The site on MshK, an MSHA biogenesis protein from Vibrionaceae, posed a mixed chemical problem. A binder had to accommodate positively charged arginines on a helix, a nonpolar proline in the adjoining loop, and strands bearing both amide and hydrophobic side chains. All structures and outcomes here were computed, reflecting the predicted quality of the interface without support from any experiment.

Target sequence: MGGSGGGYTPSGSNTECRRLEFQANLNSPQAAIAALNVGDLLPVVLQQRVVTVLHNGSPIGSITGPRIQRLVSCIENGYSYEAEVVFVSGGTCAVMVRCDE

Starting minibinder, 94 residues: SKFKGYIFSAKNTADLARIFRIKAAENGGYADPAEIFVNAFKEMMKNNGIDIPLSDDDTDLLVDAFDDVYKSKKSVYDLSYADMREILRRFAAQ

Structure prediction before any mutation:
């Protein structure tokens, strides 16, 4: 008998992970952001516990803030996220983070 | 949460609103509005000597309260004082 009395009521976390969507400025943006265009889709990965946005396989910036704990948990549970570029000018890049499904 | 039943005064709610508007103007409207609000909330707490720690779980609840109110707004600039008071009320009720 499995006896796992974990008692963890699954939260709505699967639904919450799929619905997790937010806009963010890239932290520590790299010079390569100058090559980005609005509408570009970039992978979001967890590298050394930092949520990192890649362009052509190279880190181009990171995502921080109060949603990170939930985002990291969702990534660790197997959900994938992408960053859509919504603004790029000068040294600033903003993205919309959303679940790939 | 640690905030269940806590009552934020009109003074610290007004301070929160002032700080939020400054941070929103600084971010050009492209940052996550919840991040702006949480950062403003933390600064308001510090400025007013409110020494209640904000855990990761408390942050999740504050973000949820924010999202509930913000979902009907078009931008950070549409978030009124009354909206921020409602966010705090929802947060403190949890």
């Amino acid at each position: 008998m499995g006896g796992s009395g974990g008692g963890y009521t699954p939260s709505g976390s699967n639904t919450e992970c799929r619905r997790l969507e937010f806009q963010a400025n890239l932290n520590s943006p790299q010079a390569a952001i100058a090559a980005l265009n609005v509408g570009d889709l970039l992978p979001v990965v967890l590298q050394q516990r930092v949520v990192t946005v890649l362009h052509n396989g190279s880190p181009i910036g990171s995502i921080t803030g109060p949603r990170i704990q939930r985002l990291v948990s969702c990534i660790e549970n197997g959900y994938s996220y992408e960053a859509e570029v919504v603004f790029v000018s000068g040294g600033t890049c903003a993205v919309m983070v959303r679940c790939d499904e | 949460s640690k905030f269940k039943g806590y009552i934020f005064s009109a003074k610290n709610t007004a301070d929160l609103a002032r700080i939020f508007r400054i941070k929103a103007a600084e971010n050009g409207g492209y940052a996550d509005p919840a991040e702006i609000f949480v950062n403003a909330f933390k600064e308001m707490m510090k400025n007013n000597g409110i020494d209640i720690p904000l855990s990761d779980d408390d942050t999740d609840l504050l973000v949820d309260a924010f999202d509930d109110v913000y979902k009907s707004k078009k931008s950070v600039y549409d978030l009124s004082y009354a909206d921020m008071r409602e966010i705090l009320r929802r947060f403190a009720a949890q």

In the starting model, the binder's second and third helices met target P66, R67, Q69 and R70, while the loop after its first helix reached target R67 and the strand residues Q23, F87 and A94. Each variant was made from, and compared with, the incumbent, meaning the best design up to that point.

The first mutation, D67M, replaced an aspartate in the binder's third helix that formed a salt bridge with target R67. It was predicted to destabilize the complex severely. The variant could not be placed reliably on the target, probably because a neutral thioether could not stand in for a carboxylate opposite the arginine.

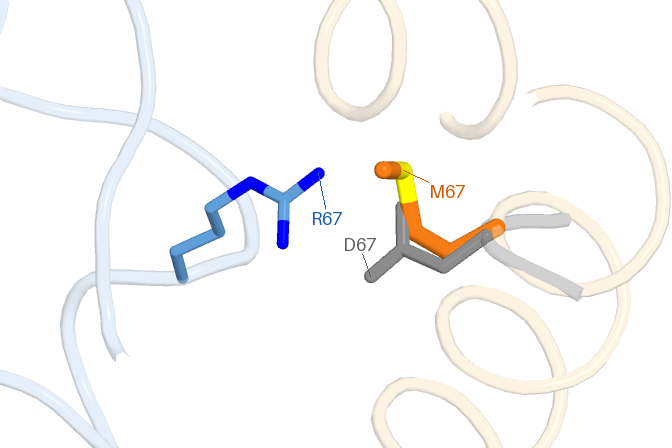
Binder D67M laid onto the incumbent's pose, with the old side chain in gray, the new one in orange and target R67 in blue. Throughout, dashed lines are the polar contacts of just the one model drawn; some don't hold up in repeat predictions, and the text doesn't count them.

D32S changed a binder loop residue that lay against target R67 and paired with its charge. A large destabilization was predicted, and no dependable binding mode emerged. Serine can form hydrogen bonds, but it is short and uncharged, so the lost ion pair was a likely cause.

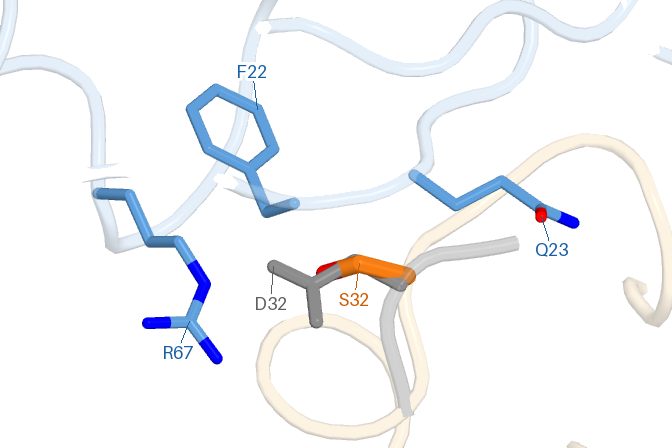
Binder D32S laid onto the incumbent's pose, beside target F22, Q23 and R67.

In the binder's second helix, K46A trimmed a lysine that had no persistent contact with the target. The predicted stability of the complex was essentially unchanged, and the starting design remained the incumbent. Alanine did not engage the target either, which suggested that this position lay outside the interface.

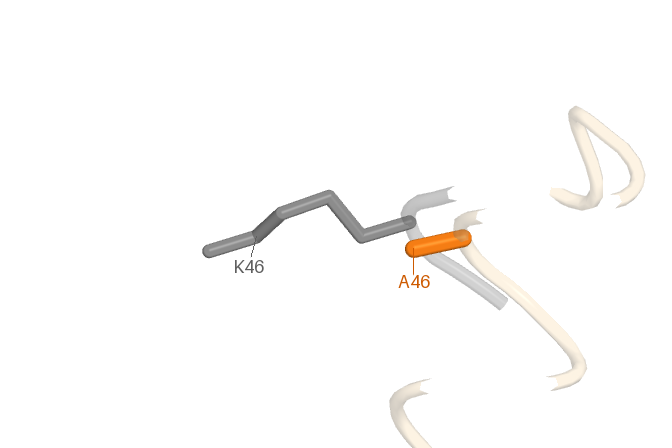
Binder K46A, with no target residue near enough to be drawn.

N27M put methionine in place of an asparagine in the binder's first helix, also without a lasting target contact. This mutation was predicted to stabilize the complex and was carried forward. M27 only grazed target N25. Methionine generally suits a helix better than asparagine does and may have steadied this segment, since so light a contact hardly explained the gain.

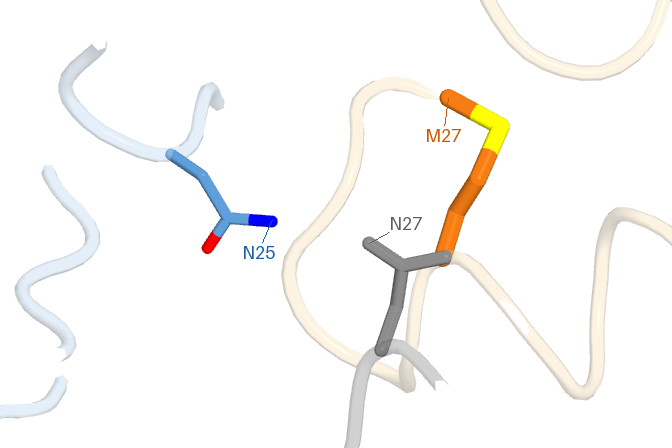
Binder N27M beside target N25.

The next variant combined D57Y and V63D in the binder's third helix. D57 had brushed target Q69, while V63 had rested against target P66 and R67. Together the mutations were predicted to destabilize the complex greatly, leaving its geometry uncertain. Pressing a carboxylate against a proline ring could carry a heavy desolvation cost, but the effect of the new tyrosine could not be separated from it.

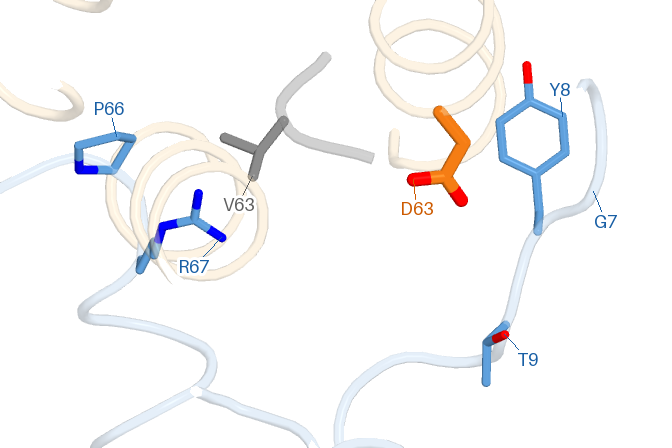
Binder V63D laid onto the incumbent's pose, with target G7, Y8, T9, P66 and R67.

Y30L altered a binder loop residue that made a backbone hydrogen bond to target Q23 and packed against target Q23, V86, F87 and A94. The prediction was a less stable complex, so tyrosine stayed. Leucine kept the hydrogen bond and the contacts with F87 and A94, but lost the packing against Q23 and V86. The broad aromatic ring apparently covered this strand surface better than a smaller, branched side chain.

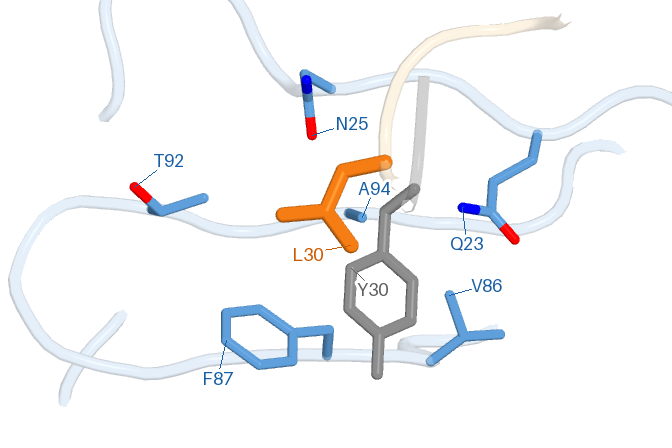
Binder Y30L among target Q23, N25, V86, F87, T92 and A94.

D32V and V63E were introduced together, removing the binder loop's salt bridge to target R67 and replacing the helical valine that touched target P66 and R67. The pair was predicted to be strongly destabilizing, and the binder found no credible placement. In effect, an acid and a nonpolar group had traded places. Either mismatch might have sufficed, and preserving the net charge was evidently not enough.

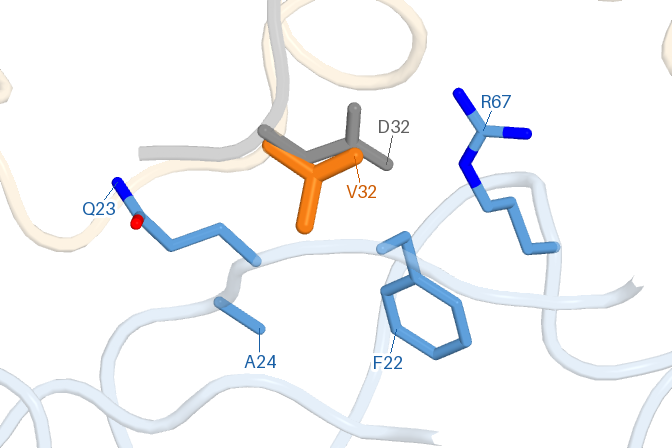
Binder D32V laid onto the incumbent's pose, near target F22, Q23, A24 and R67.

With D67Q, a neutral amide replaced the third-helix carboxylate that the binder paired with target R67. Predicted stability fell sharply, and the model was too uncertain for new contacts to be assigned. Glutamine can still accept a hydrogen bond from arginine, so the result suggested that polarity alone was insufficient here, although its extra length may also have mattered.

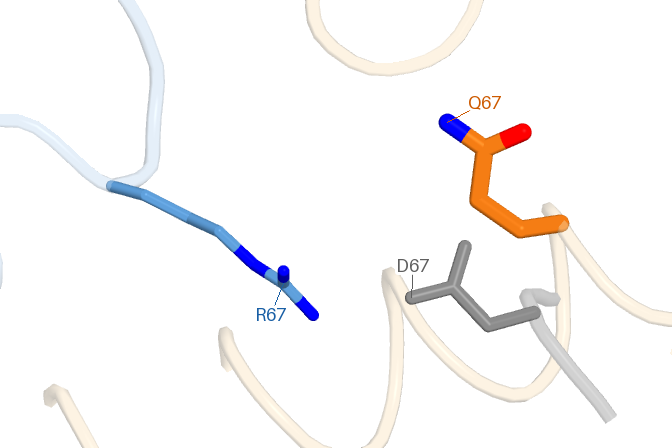
Binder D67Q with target R67.

E35V exchanged a glutamate in the binder's second helix, which leaned on target P66, for a compact nonpolar residue. The mutation was predicted to destabilize the complex heavily, with no well-defined bound arrangement. Valine might have lacked the reach of glutamate's methylene groups, and it also removed a negative charge near an arginine-bearing surface.

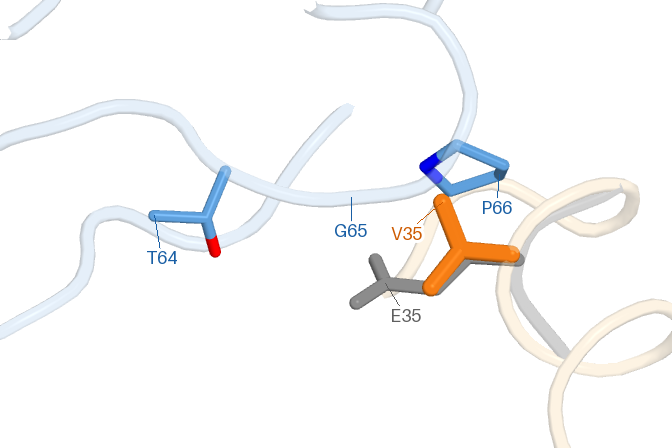
Binder E35V laid onto the incumbent's pose, by target T64, G65 and P66.

E35M placed a long, flexible side chain at the same binder position, where glutamate had touched target P66. This too was predicted to cause a large destabilization, and the binder's position was unresolved. Lost reach therefore could not account for both results. The glutamate's charge or polarity was the more plausible common factor, though it had shown no salt bridge with the target.

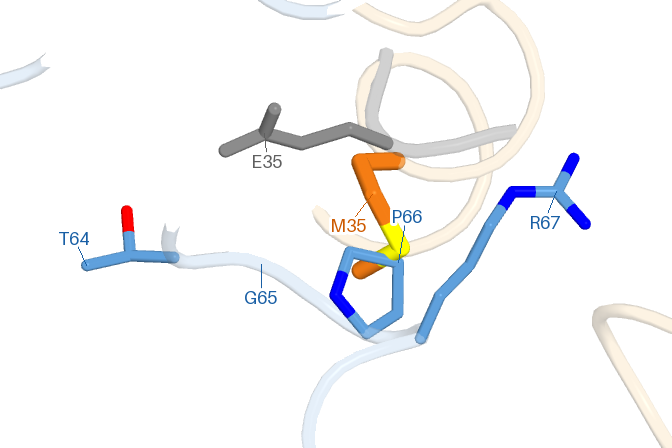
Binder E35M laid onto the incumbent's pose, by target T64, G65, P66 and R67.

Another variant paired T13V, at a position in the binder's first helix with no regular target contact, with G29P, at a loop glycine that lightly touched target Q23. It was predicted to stabilize the complex and became the incumbent, adding both mutations to N27M. V13 stayed out of the interface, whereas P29 made a backbone hydrogen bond to target Q23. Proline restricts a backbone that glycine leaves flexible and may have held its carbonyl in position, but neither mutation was tested alone.

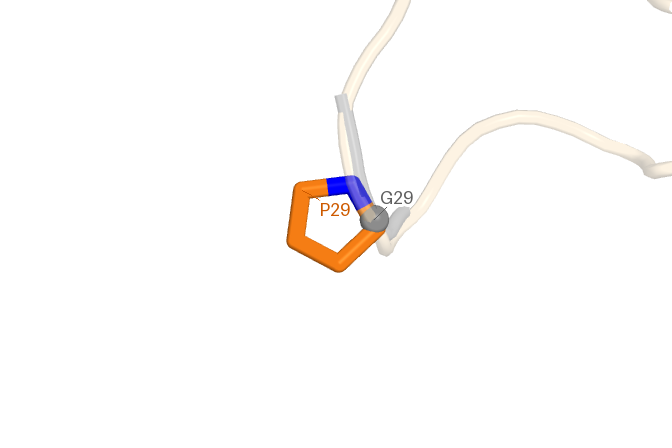
Binder G29P, shown without target residues, as none was within drawing range.

D67L substituted leucine, similar in shape but nonpolar, for the binder aspartate bridging to target R67. The complex was predicted to be much less stable. The binder shifted, leaving L67 in glancing contact with target Y8. Binder D64 and D60 gained salt bridges to target R67 and R70, respectively, and binder E35 gained packing against target G65. However, binder D32 lost its packing and salt bridge with R67, along with a backbone-to-backbone hydrogen bond to target Q23. The new pairings apparently did not compensate for the old arrangement.

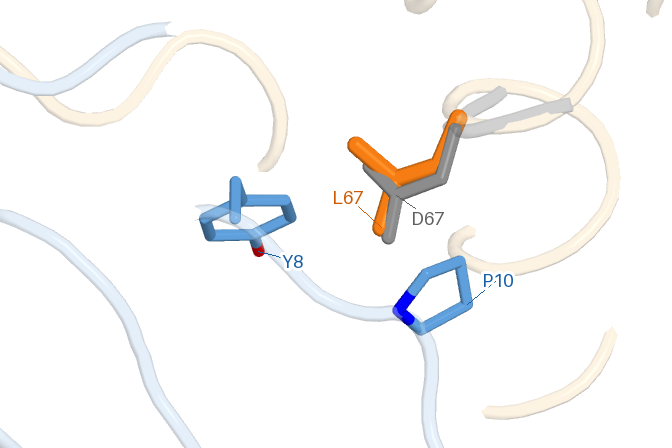
Binder D67L near target Y8 and P10, with the incumbent laid onto the variant's pose.

D67W brought an indole ring to the same binder position in place of the salt bridge with target R67. It was predicted to destabilize the complex markedly, and no trustworthy pose was obtained. Tryptophan can stack against arginine in a cation–π interaction, but nothing suggested that this could replace the charge pair here.

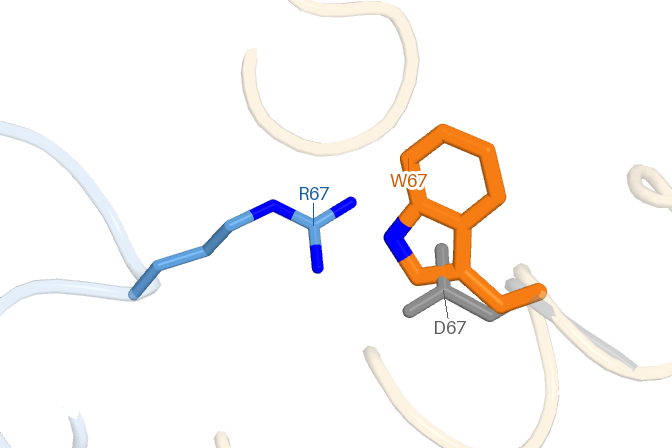
Binder D67W laid onto the incumbent's pose, opposite target R67.

D32E kept the charge in the binder loop and lengthened the side chain by a methylene. The aspartate had packed against target R67, formed a salt bridge with it, and shared a main-chain hydrogen bond with target Q23. Even this conservative mutation was predicted to destabilize the complex greatly. E32 retained both interactions with R67 and packed against target F22 and Q23, but the main-chain bond was gone. Aspartate's length probably let the side chain and backbone meet their partners at once.

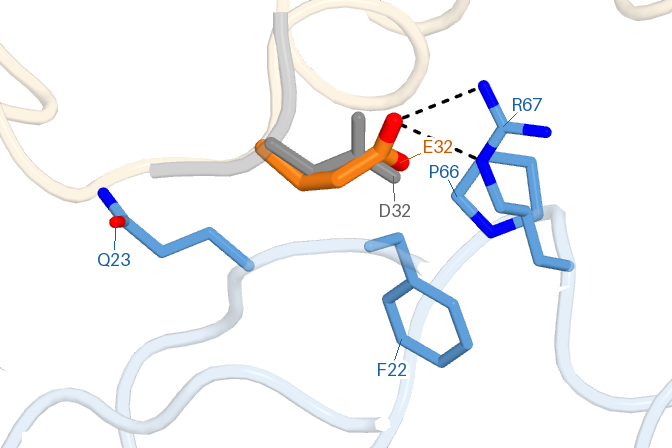
Binder D32E among target F22, Q23, P66 and R67.

A10E added an acid to the binder's first helix, where alanine had made no sustained contact with the target. The complex was predicted to be stabilized, and the mutation joined the incumbent. E10 had no consistent target partner either, so the contacts did not explain the result. Longer-range attraction to the target's arginines or an effect on the binder's own fold remained conjectures.

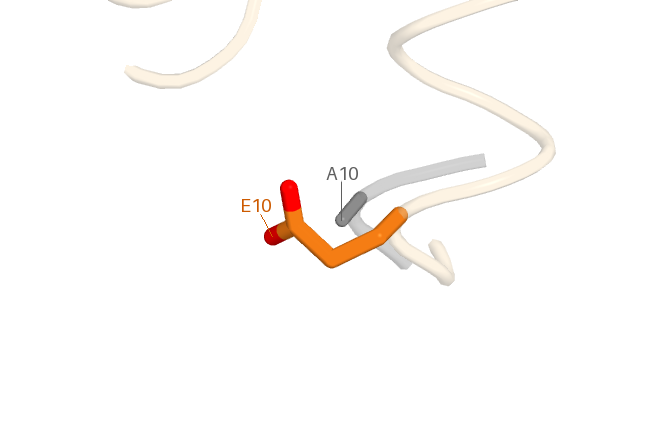
Binder A10E, with no target residue close enough to be shown.

In the binder's third helix, D56Y replaced an aspartate that lay against target Q69. It was predicted neither to stabilize nor to destabilize the complex appreciably, and was not kept. Tyrosine packed against the same glutamine, while binder Y30 gained packing with target Q23. This position seemed to tolerate a change of size and charge, perhaps because its partner was neutral.

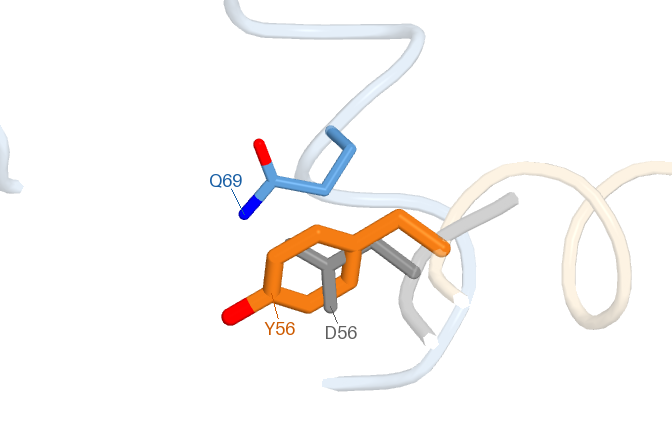
Binder D56Y beside target Q69.

M27V and D67Y came as a pair. In the incumbent, binder M27 made a backbone hydrogen bond to target N25, and binder D67 held its salt bridge to target R67. A steep loss of complex stability was predicted, with no reliable docking geometry. Removal of the carboxylate fitted the other results at binder position 67, though valine, a poorer helix former than methionine, could have contributed.

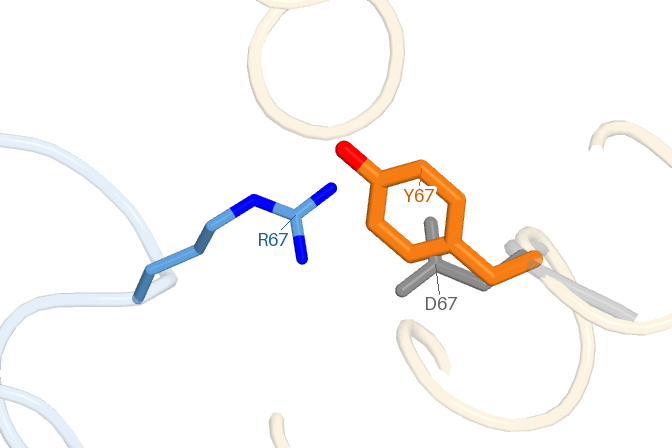
Binder D67Y laid onto the incumbent's pose, facing target R67.

A34E enlarged an alanine in the binder's second helix that just reached target P66 and R67. It was predicted to destabilize the complex severely, and the binder could not be positioned with confidence. Although an acid near arginine might seem favorable, there was probably too little room for glutamate, or its charge was forced too close to the proline or to the binder's other acids.

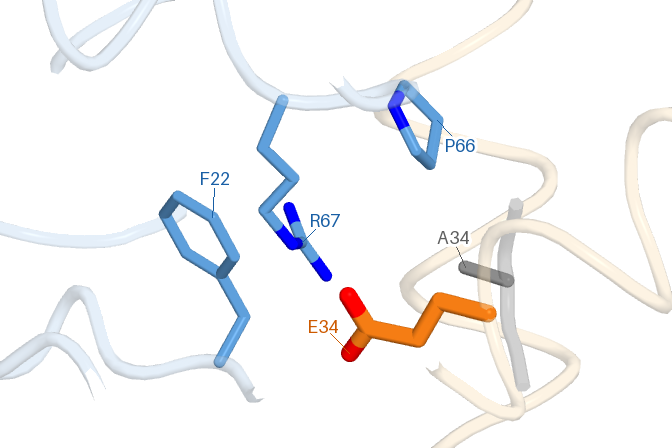
Binder A34E with target F22, P66 and R67.

The best design overall carried A10E, T13V, N27M and G29P. Its interface was modelled with confidence, and its complex was predicted to be far more stable than that of the starting design.

Final sequence: SKFKGYIFSEKNVADLARIFRIKAAEMGPYADPAEIFVNAFKEMMKNNGIDIPLSDDDTDLLVDAFDDVYKSKKSVYDLSYADMREILRRFAAQ

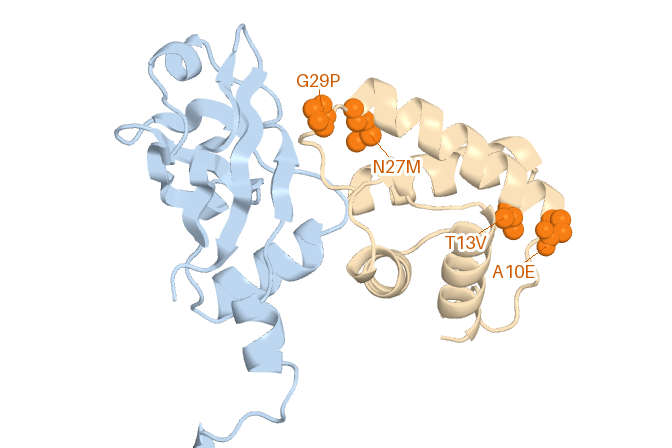
The whole final complex, with the target in pale blue, the binder in pale orange and the side chains that differ from the start as orange spheres.

Taken together, the predictions favored a binder that met target R67 with aspartates at positions 32 and 67. Every variant with a neutral residue at either position fared much worse, as did the longer glutamate at 32. Around target P66, they favored keeping binder E35, a small residue at 34 and probably a nonpolar V63, which was changed only in paired mutations. Binder V38 and T59 also covered the proline, and binder D60 and D64 met target R70, but these were not varied.

Along the target's strands, the predictions preferred tyrosine to leucine at binder position 30, over target F87 and A94. The favored design also offered backbone hydrogen bonds from M27 to target N25, and from P29, Y30, A31 and D32 to target Q23. Binder positions 46 and 56 tolerated the changes tried, while E10 and V13 had no evident contact role. The changes to avoid, by these predictions, were neutralizing the acids at binder positions 32, 35 and 67, lengthening D32, and crowding new charge against target P66.